# An Antibody Fv on the Helical Face of a SiaC Family Phosphoprotein Domain

## The lysine between the chains

A helix lysine sits near the middle of this site, where both chains of the antibody reach it. The target is a SiaC family regulatory phosphoprotein domain-containing protein from Chlorobiales, and the binder is an Fv made of VH and VL.

Target sequence: MNNLSVNPTKTTPQISFNADSGVLEVSGQSYPESAVEFYQPIMDWLNQFFSNSTKQVELNFKLNYFNTSSSKCILNILRLFEKAHAEGKPVKVNWYHHEADEQMQETGEEFAEHLTMPFKVISFK

Starting binder: VH: EVQLVQSGAEVKKPGESLRISCKGSGYKSIFAEDEWVRQMPGKGLEWMGDIYPRDSEKNYSPSFQGHVTISADKSISTAYLQWSSLKASDTAMYYCARFEFLKEEESEYWGQGTLVTVSS VL: DIVMTQTPLSLPVTPGEPASISCKSSQSLFQFFPGMDPLTWYLQKPGQSPQLLIYWANNLASGVPDRFSGSGSGTDFTLKISRVEAEDVGVYYCQNSDIDTKTFGQGTKLEIK

Predicted starting complex, target first:
């Protein structure tokens, strides 16, 4: 299947999903006018990917900001991965935050608390 | 056990302002939302809008946009619904609900309702 | 806006018999998975606040008896009660619980005849 590549905008993150390597990345910031419209193609791609592949999948979040409507979409992405994990698929999530960004750290830790799949909160300088 | 507790019934005249409240015991998740629902006498439920206490992001139904203001005070777990100028057609029961969307299980609580009567 | 249309609007039922309520949306609801539509069912018993019955089209809320079930996807959804009991009297609402917009159906009043 094809890779998914979406260039960042002022209000939407960069999406770099590599089907061959299983390395998926969401980076930048997210506050689109319609979170549903932005994230729908991303969910469609992920559903197709999990139906076609048993590869190890690594999902990396490198976000410095996102609004609440985006957080609902991000949660649903994480629920999709949690379901895949429950079905025995090898998944993991890395949640990156700048060491001074306490809000982003707390957000990652709250997501991790409610999931059973491998989920790491990673600080960077 | 702890439910959302709404402020008491109100009797008002057209043109008056009003703020009603909906208080809970706290938010279990930073991803919670508070919603307001209107039920006119003998009618069905109408979604008015919601607020996300994390960043105070709001959504309004087009039918209520510009007529009401939704707000929240996260520090006391309270949501508000406010009119700057009431109309007789605002006579209704108003419910609040709180949804916690990090869980697959039910995490939805409803207030007891606030009856607002607007008559001249 | 997405319009939610319920049928019937009035549903008289003999106790012990099954009941079925239809909910149709004017356009497909946003799906995160096939069959995971943001479609919610509520019951409002006489004189009470609404209560959650079903979320994500077919997931039974905690404490709801298993005689209730939900099904459907896309634009067509159904709530079923396998055997109606007297305590099931009230008005049933479907709701589009989408992230961006939310709308209720007009309600179905279930009565014992």
């Amino acid at each position: 299947m094809n890779n998914l590549s979406v260039n960042p905008t002022k209000t939407t993150p960069q999406i770099s999903f590599n089907a061959d390597s299983g390395v998926l990345e969401v980076s930048g910031q997210s506050y689109p006018e319609s979170a549903v419209e932005f994230y729908q193609p991303i969910m469609d791609w992920l559903n197709q990917f999990f139906s076609n592949s048993t590869k190890q999948v690594e999902l990396n979040f490198k976000l410095n900001y996102f609004n609440t409507s985006s957080s609902k979409c991000i949660l649903n992405i994480l629920r999709l991965f949690e379901k895949a994990h429950a079905e025995g698929k090898p998944v993991k999530v890395n949640w990156y935050h700048h060491e001074a960004d306490e809000q982003m750290q707390e957000t990652g830790e709250e997501f991790a608390e409610h999931l059973t799949m491998p989920f790491k909160v990673i600080s960077f300088k | 056990e702890v439910q959302l507790v709404q402020s008491g019934a109100e009797v008002k005249k057209p043109g008056e302002s009003l703020r009603i409240s909906c208080k809970g015991s706290g938010y279990k998740s930073i991803f919670a939302e508070d919603e307001w629902v209107r039920q006119m006498p003998g009618k069905g439920l109408e979604w008015m809008g919601d607020i996300y206490p994390r960043d105070s992001e709001k959504n309004y139904s087009p039918s209520f946009q510009g007529h009401v203001t939704i707000s929240a005070d996260k520090s006391i777990s309270t949501a508000y619904l406010q009119w700057s100028s009431l109309k007789a057609s605002d006579t209704a029961m108003y419910y609040c609900a709180r949804f916690e969307f990090l869980k697959e299980e039910e995490s939805e609580y409803w207030g007891q309702g606030t009856l607002v009567t607007v008559s001249s | 806006d997405i319009v939610m249309t319920q049928t019937p609007l009035s549903l008289p039922v003999t106790p012990g018999e099954p009941a079925s309520i239809s909910c149709k949306s004017s356009q497909s609801l946003f799906q995160f998975f096939p069959g995971m539509d943001p479609l919610t069912w509520y019951l409002q018993k006489p004189g009470q606040s609404p209560q959650l019955l079903i979320y994500w089209a077919n997931n039974l809320a905690s404490g709801v008896p298993d005689r209730f079930s939900g099904s459907g996807s896309g634009t067509d959804f159904t709530l079923k009660i396998s055997r109606v009991e007297a305590e099931d009297v009230g008005v049933y609402y479907c709701q589009n619980s989408d992230i961006d917009t939310k709308t209720f159906g007009q309600g179905t009043k279930l009565e014992i005849k």

That lysine is K72. In the starting design, VH E33 forms a salt bridge with it, while VH Y52, VH F101 and VL I99 pack against it. Around it lie the polar T68 and S69, the greasy V36 and L75, and, on a neighbouring helix, the acidic E110. Residues written without a chain label belong to the target, and each chain is numbered sequentially. Structures and outcomes alike, whether gains, losses or ties, are computed estimates, not measurements.

## CDR-H3 and the edge of CDR-L3

The first round pairs VH L102D with VL D100E. In the template, VH L102 in CDR-H3 packs on L75, E110, F111 and H114, and VL D100 in CDR-L3 hydrogen-bonds to S34. The double variant looks like a worse binder than the template in the prediction, so neither swap is kept. The model settles on no reliable placement, leaving no new contacts to read. Putting an acid where leucine meets greasy residues and E110 is a plausible cause, but the pairing prevents a firm assignment.

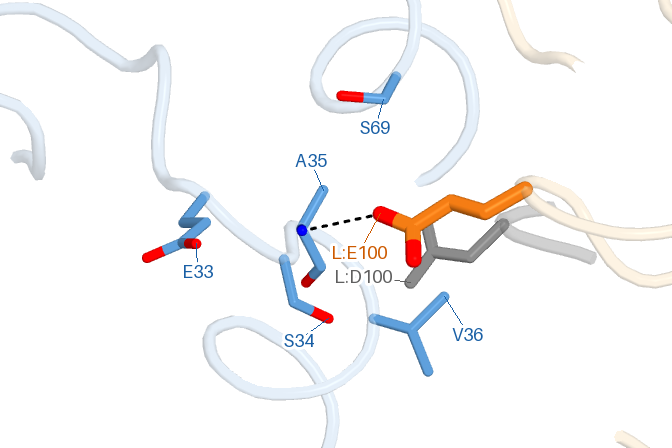
Close-up of VL D100E, with the old side chain gray, the new one orange, and target residues E33, S34, A35, V36 and S69 blue. Dashes in these pictures mark polar contacts in a single prediction; only those that persist from model to model count as bonds in the text.

The next round makes one swap, VH E106P, late in CDR-H3. E106 has no steady contact with the target. In this model, E106P appears to leave the binder far better at binding the target, and the template now carries it. P106 touches nothing either. The differences lie elsewhere: VH E57 gains a hydrogen bond to S69, VH F101 packs on T68, and the backbone of VH L102 bonds to R79. Proline stiffens a loop, which may help CDR-H3 hold its shape, though the contacts cannot prove it.

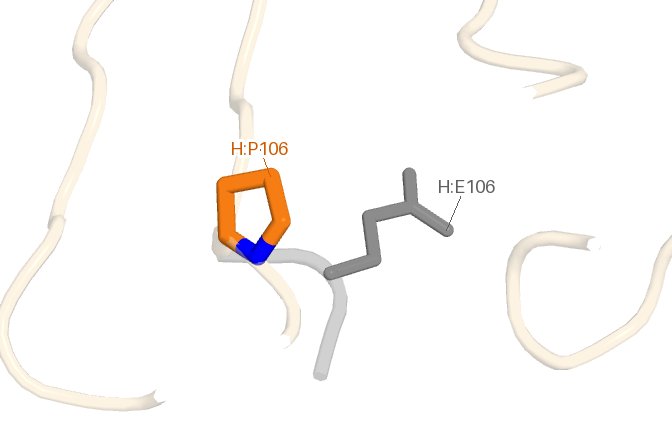
Close-up of VH E106P, with the old binder laid onto the new pose and no target residue near enough to be drawn.

Round three swaps VH F101L. F101 packs on T68, K72 and L75, and its backbone hydrogen-bonds to R79. With leucine there, the binder is predicted to bind the target far less readily, and the template stands. L101 keeps only the packing on K72, and VH D55 and VH E57 lose hydrogen bonds around T68 and S69. Leucine lacks the flat aromatic ring, which probably costs it reach across this surface.

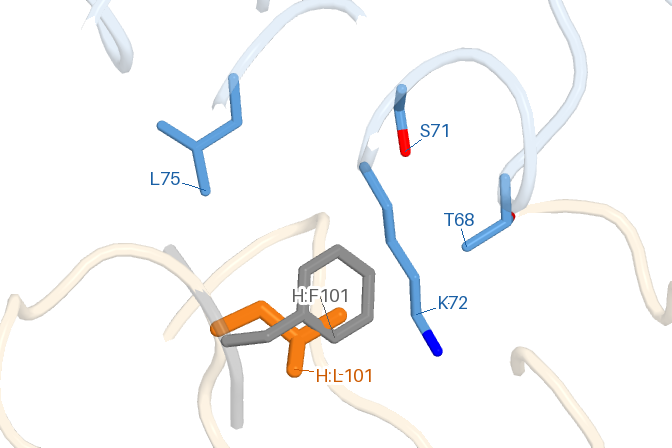
Close-up of VH F101L beside target residues T68, S71, K72 and L75.

Round four combines VH E33D with VH F101P. E33, in CDR-H1, holds the salt bridge to K72; F101 makes the contacts just described. The pair looks like a far worse binder than the template by prediction, and is dropped. Again no dependable pose emerges. Proline offers no aromatic ring to the K72 surface, a likely handicap, but the shorter acid at position 33 may contribute too.

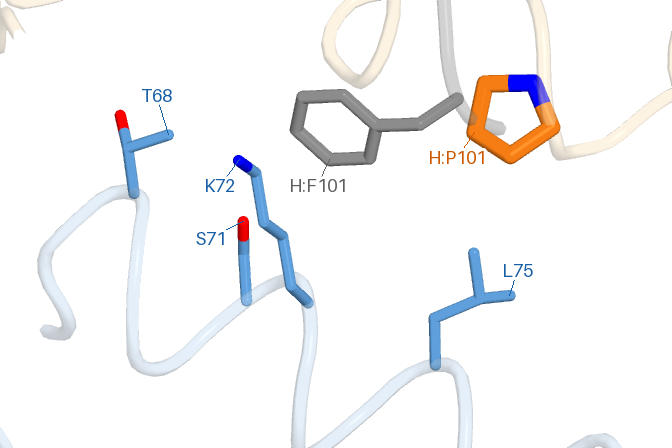
Close-up of VH F101P beside target residues T68, S71, K72 and L75.

## CDR-H1 and CDR-L1

Round five brings VH F31Q and VL F33L together. VH F31 packs on S71, T107, E110 and F111; VL F33 packs on L80. In this model, the pair appears to leave the binder better at binding the target, and both swaps join E106P in the template. VH Q31 now hydrogen-bonds to S71 and E110 while still packing on E110 and F111, and VL L33 packs on R79 and L80. A polar side chain suits the serine and glutamate, a reasonable explanation for part of the gain, although the two swaps are not separated.

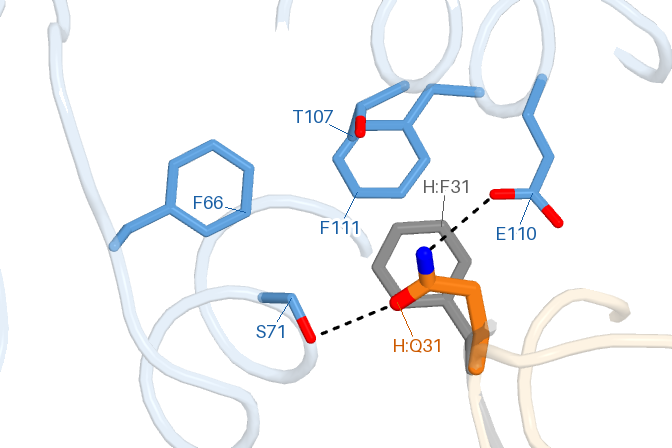
Close-up of VH F31Q beside target residues F66, S71, T107, E110 and F111.

Round six returns to VH F101L, now on the updated template. F101 still packs on T68, K72 and L75 and bonds to R79 through its backbone. The leucine variant is again predicted to bind far less readily, and is not kept. L101 retains the backbone bond to R79 but packs only on K72, while VH Q31 loses its bond to E110. Since the backbone bond survives, the missing aromatic packing is the likelier problem.

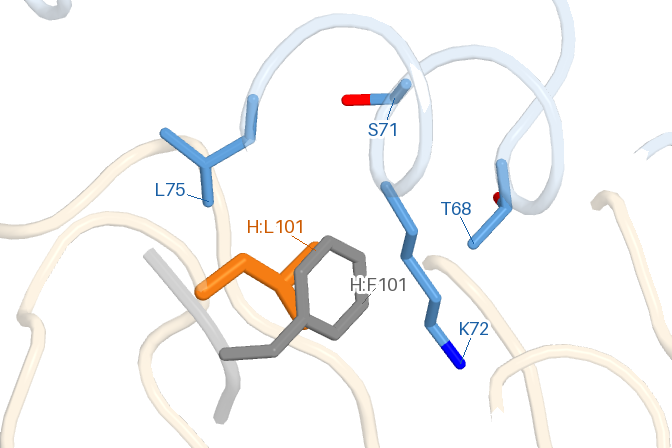
Close-up of VH F101L on the updated template, beside target residues T68, S71, K72 and L75.

Round seven joins VH I30T to VL F32S. VH I30 only grazes E110, whereas VL F32 packs on V36, Y39, M43, C73 and N76. The variant looks like neither a better nor a worse binder than the template in the prediction, and the template is unchanged. T30 hydrogen-bonds to E110; S32 merely brushes Q40, and neighbouring VL F30 loses its packing on V36 and Q40. The new polar contact may offset the lost greasy ones.

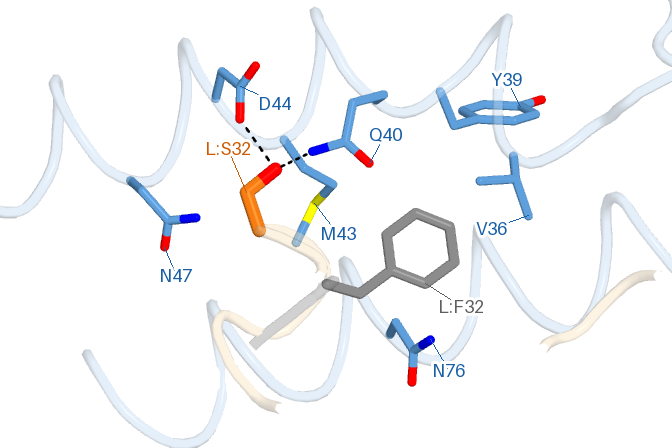
Close-up of VL F32S beside target residues V36, Y39, Q40, M43, D44, N47 and N76.

Round eight swaps VL P34E, at the outer end of CDR-L1, where P34 packs on N47. In this model, P34E appears to leave the binder no better or worse at binding the target, so proline stays. E34 makes only slight contact with N47 and K83. Glutamate could in principle pair with that lysine, but no salt bridge forms in the model, which fits the flat result.

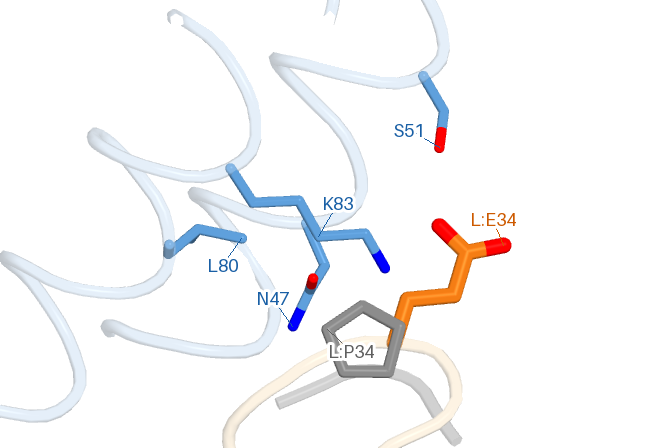
Close-up of VL P34E beside target residues N47, S51, L80 and K83.

## CDR-H2 and CDR-L3

Round nine pairs VH Y52W with VH F101T. Y52, in CDR-H2, packs on T68; F101 covers T68, K72 and L75. With both swaps, the binder is predicted to bind the target far less readily, and the template holds. W52 still packs on T68, but T101 keeps only its backbone bond to R79. VH Q31 also loses its bond to E110. Threonine is too small to replace the phenylalanine ring, the likelier source of the loss.

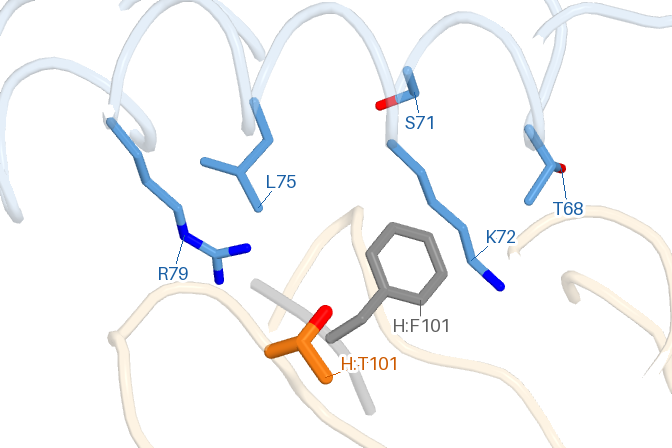
Close-up of VH F101T beside target residues T68, S71, K72, L75 and R79.

Round ten pairs VH Y52G with VL D100H. Y52 packs on T68, and VL D100 hydrogen-bonds to S34 while packing on S34 and V36. The double variant looks like a better binder than the template in the prediction, and both swaps are carried forward. G52 hardly meets T68, but VH E33 now also packs on K72 and VH D55 on T68. VL H100 packs on S34 and A35 and hydrogen-bonds to the backbone of A35. Removing the bulky tyrosine may give its neighbours room; the share due to each swap is unknown.

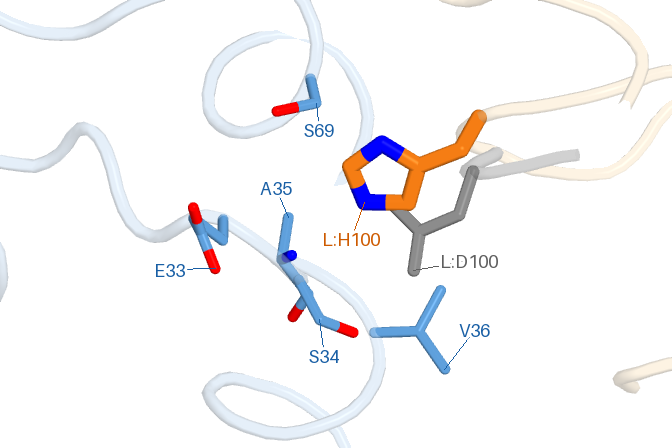
Close-up of VL D100H beside target residues E33, S34, A35, V36 and S69.

Round eleven combines VH E104P with VL H100N. VH E104 skims R79, while VL H100 has the contacts just described. In this model, the pair appears to leave the binder far worse at binding the target, and neither is kept. P104 packs on H114, but N100 only skims S34 and V36, VH Q31 loses its bond to E110, and VL K102 comes close to the like-charged K72. Asparagine is smaller than histidine and lacks its ring, which may explain the thinner contact at position 100, if not the whole drop.

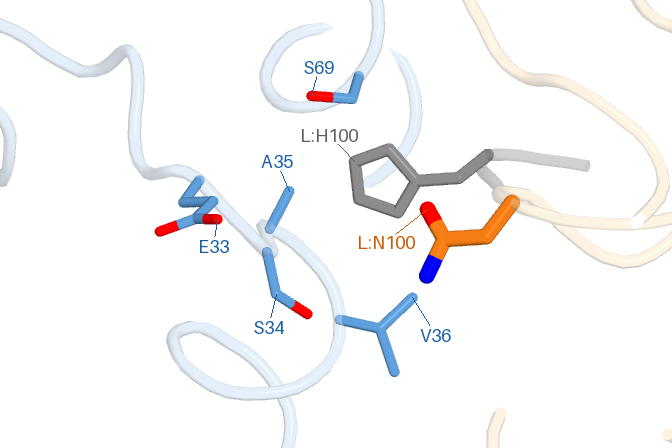
Close-up of VL H100N beside target residues E33, S34, A35, V36 and S69.

## The E110 side and the outer light chain

Round twelve pairs VH S29A with VL F32S. VH S29 hydrogen-bonds to E110, and VL F32 packs on M43 and N76. The binder is predicted to bind the target far less readily, and the template remains. A29 only grazes E110, S32 bonds to Q40, and VH E33 loses its packing on T68 and K72. Alanine has no hydroxyl with which to bond E110, a likely part of the loss. F32S was neutral beside a different partner earlier, but that template differed, so its share stays open.

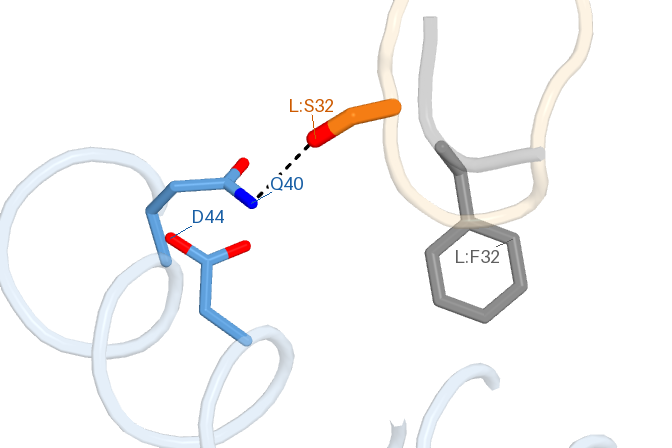
Close-up of VL F32S, with the old binder laid onto the new pose, beside target residues Q40 and D44.

Round thirteen tests VH Q31M alone. Q31 hydrogen-bonds to S71 and E110 and packs on F111. The methionine variant looks like a worse binder than the template by prediction, so glutamine stays. M31 packs on S71 and F111 but forms neither hydrogen bond. Methionine has the length but not the polarity that this spot seems to reward.

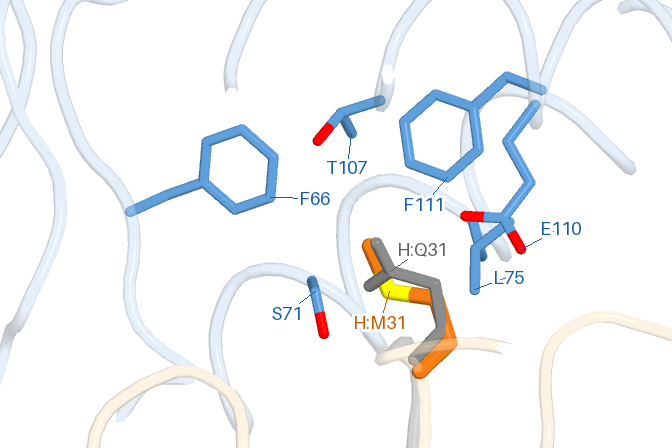
Close-up of VH Q31M beside target residues F66, S71, L75, T107, E110 and F111.

Round fourteen tests VH G52K alone, where G52 barely reaches T68. In this model, G52K appears to leave the binder no better or worse at binding the target, and glycine stays. K52 packs on T68, but VH E33 and VH D55 lose their packing there, and VH E57 loses a hydrogen bond to its backbone. The new contact seems merely to replace old ones.

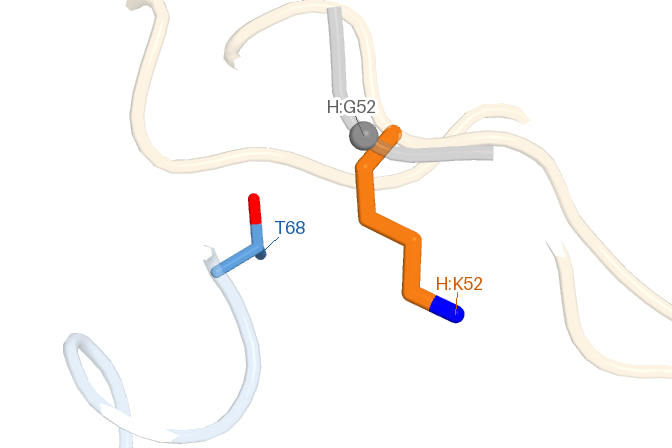
Close-up of VH G52K beside target residue T68.

Round fifteen joins VL F30M and VL I99L. F30 packs on V36 and Q40; I99 packs on V36, S69, K72 and C73, with a backbone hydrogen bond to K72. The binder is predicted to bind less readily, and both swaps are dropped. M30 keeps its two contacts, whereas L99 keeps only V36 and K72 and loses the backbone bond. Leucine's differently branched side chain may fit this pocket less well, though the pairing leaves that unproven.

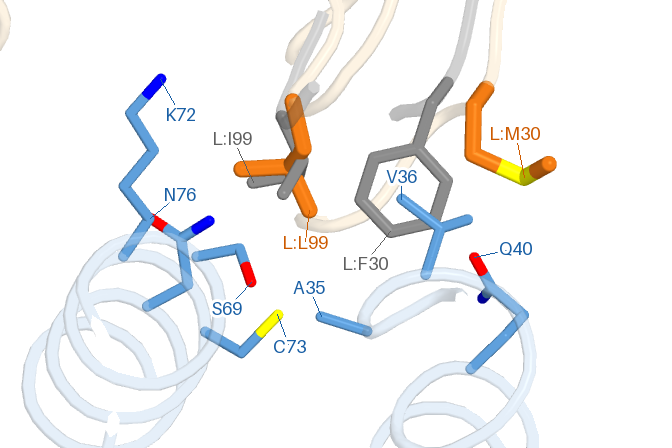
Close-up of VL I99L and VL F30M beside target residues A35, V36, Q40, S69, K72, C73 and N76.

## The complete interface

The overall best is the template from round ten, carrying VH F31Q, Y52G and E106P with VL F33L and D100H. It is predicted to bind far better than the starting design.

Final sequence: VH: EVQLVQSGAEVKKPGESLRISCKGSGYKSIQAEDEWVRQMPGKGLEWMGDIGPRDSEKNYSPSFQGHVTISADKSISTAYLQWSSLKASDTAMYYCARFEFLKEEPSEYWGQGTLVTVSS VL: DIVMTQTPLSLPVTPGEPASISCKSSQSLFQFLPGMDPLTWYLQKPGQSPQLLIYWANNLASGVPDRFSGSGSGTDFTLKISRVEAEDVGVYYCQNSDIHTKTFGQGTKLEIK

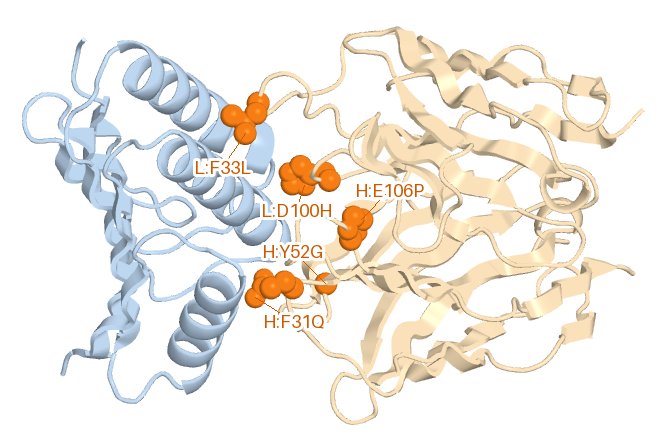
The whole final complex, with the target pale blue, the binder pale orange, and side chains that differ from the start shown as orange spheres.

## What this target wants from a binder

The predictions favor a large aromatic side chain at VH 101, spread over T68, K72 and L75. Leucine fails there twice on its own, and proline and threonine fail in company; a surviving backbone bond to R79 does not rescue the position.

Facing S71 and E110, they favor polar side chains. At VH 31, glutamine outperforms methionine in a direct test, while its advantage over phenylalanine comes from a paired swap. Serine at VH 29 also looks worth keeping, with less certainty. An acid at VH 33 suits K72, though its replacement was never tried alone.

VH 52 does not need bulk: glycine arrives with a gain, and lysine adds nothing. Histidine at VL 100 and isoleucine at VL 99 look sound, but their evidence comes from paired swaps. So does the case for leucine at VH 102, where an acid near E110 is best avoided. VL 34 appears tolerant, and VL 32 remains unsettled.

Finally, VH E106P suggests that a residue without target contacts can still matter, perhaps through the shape of its loop.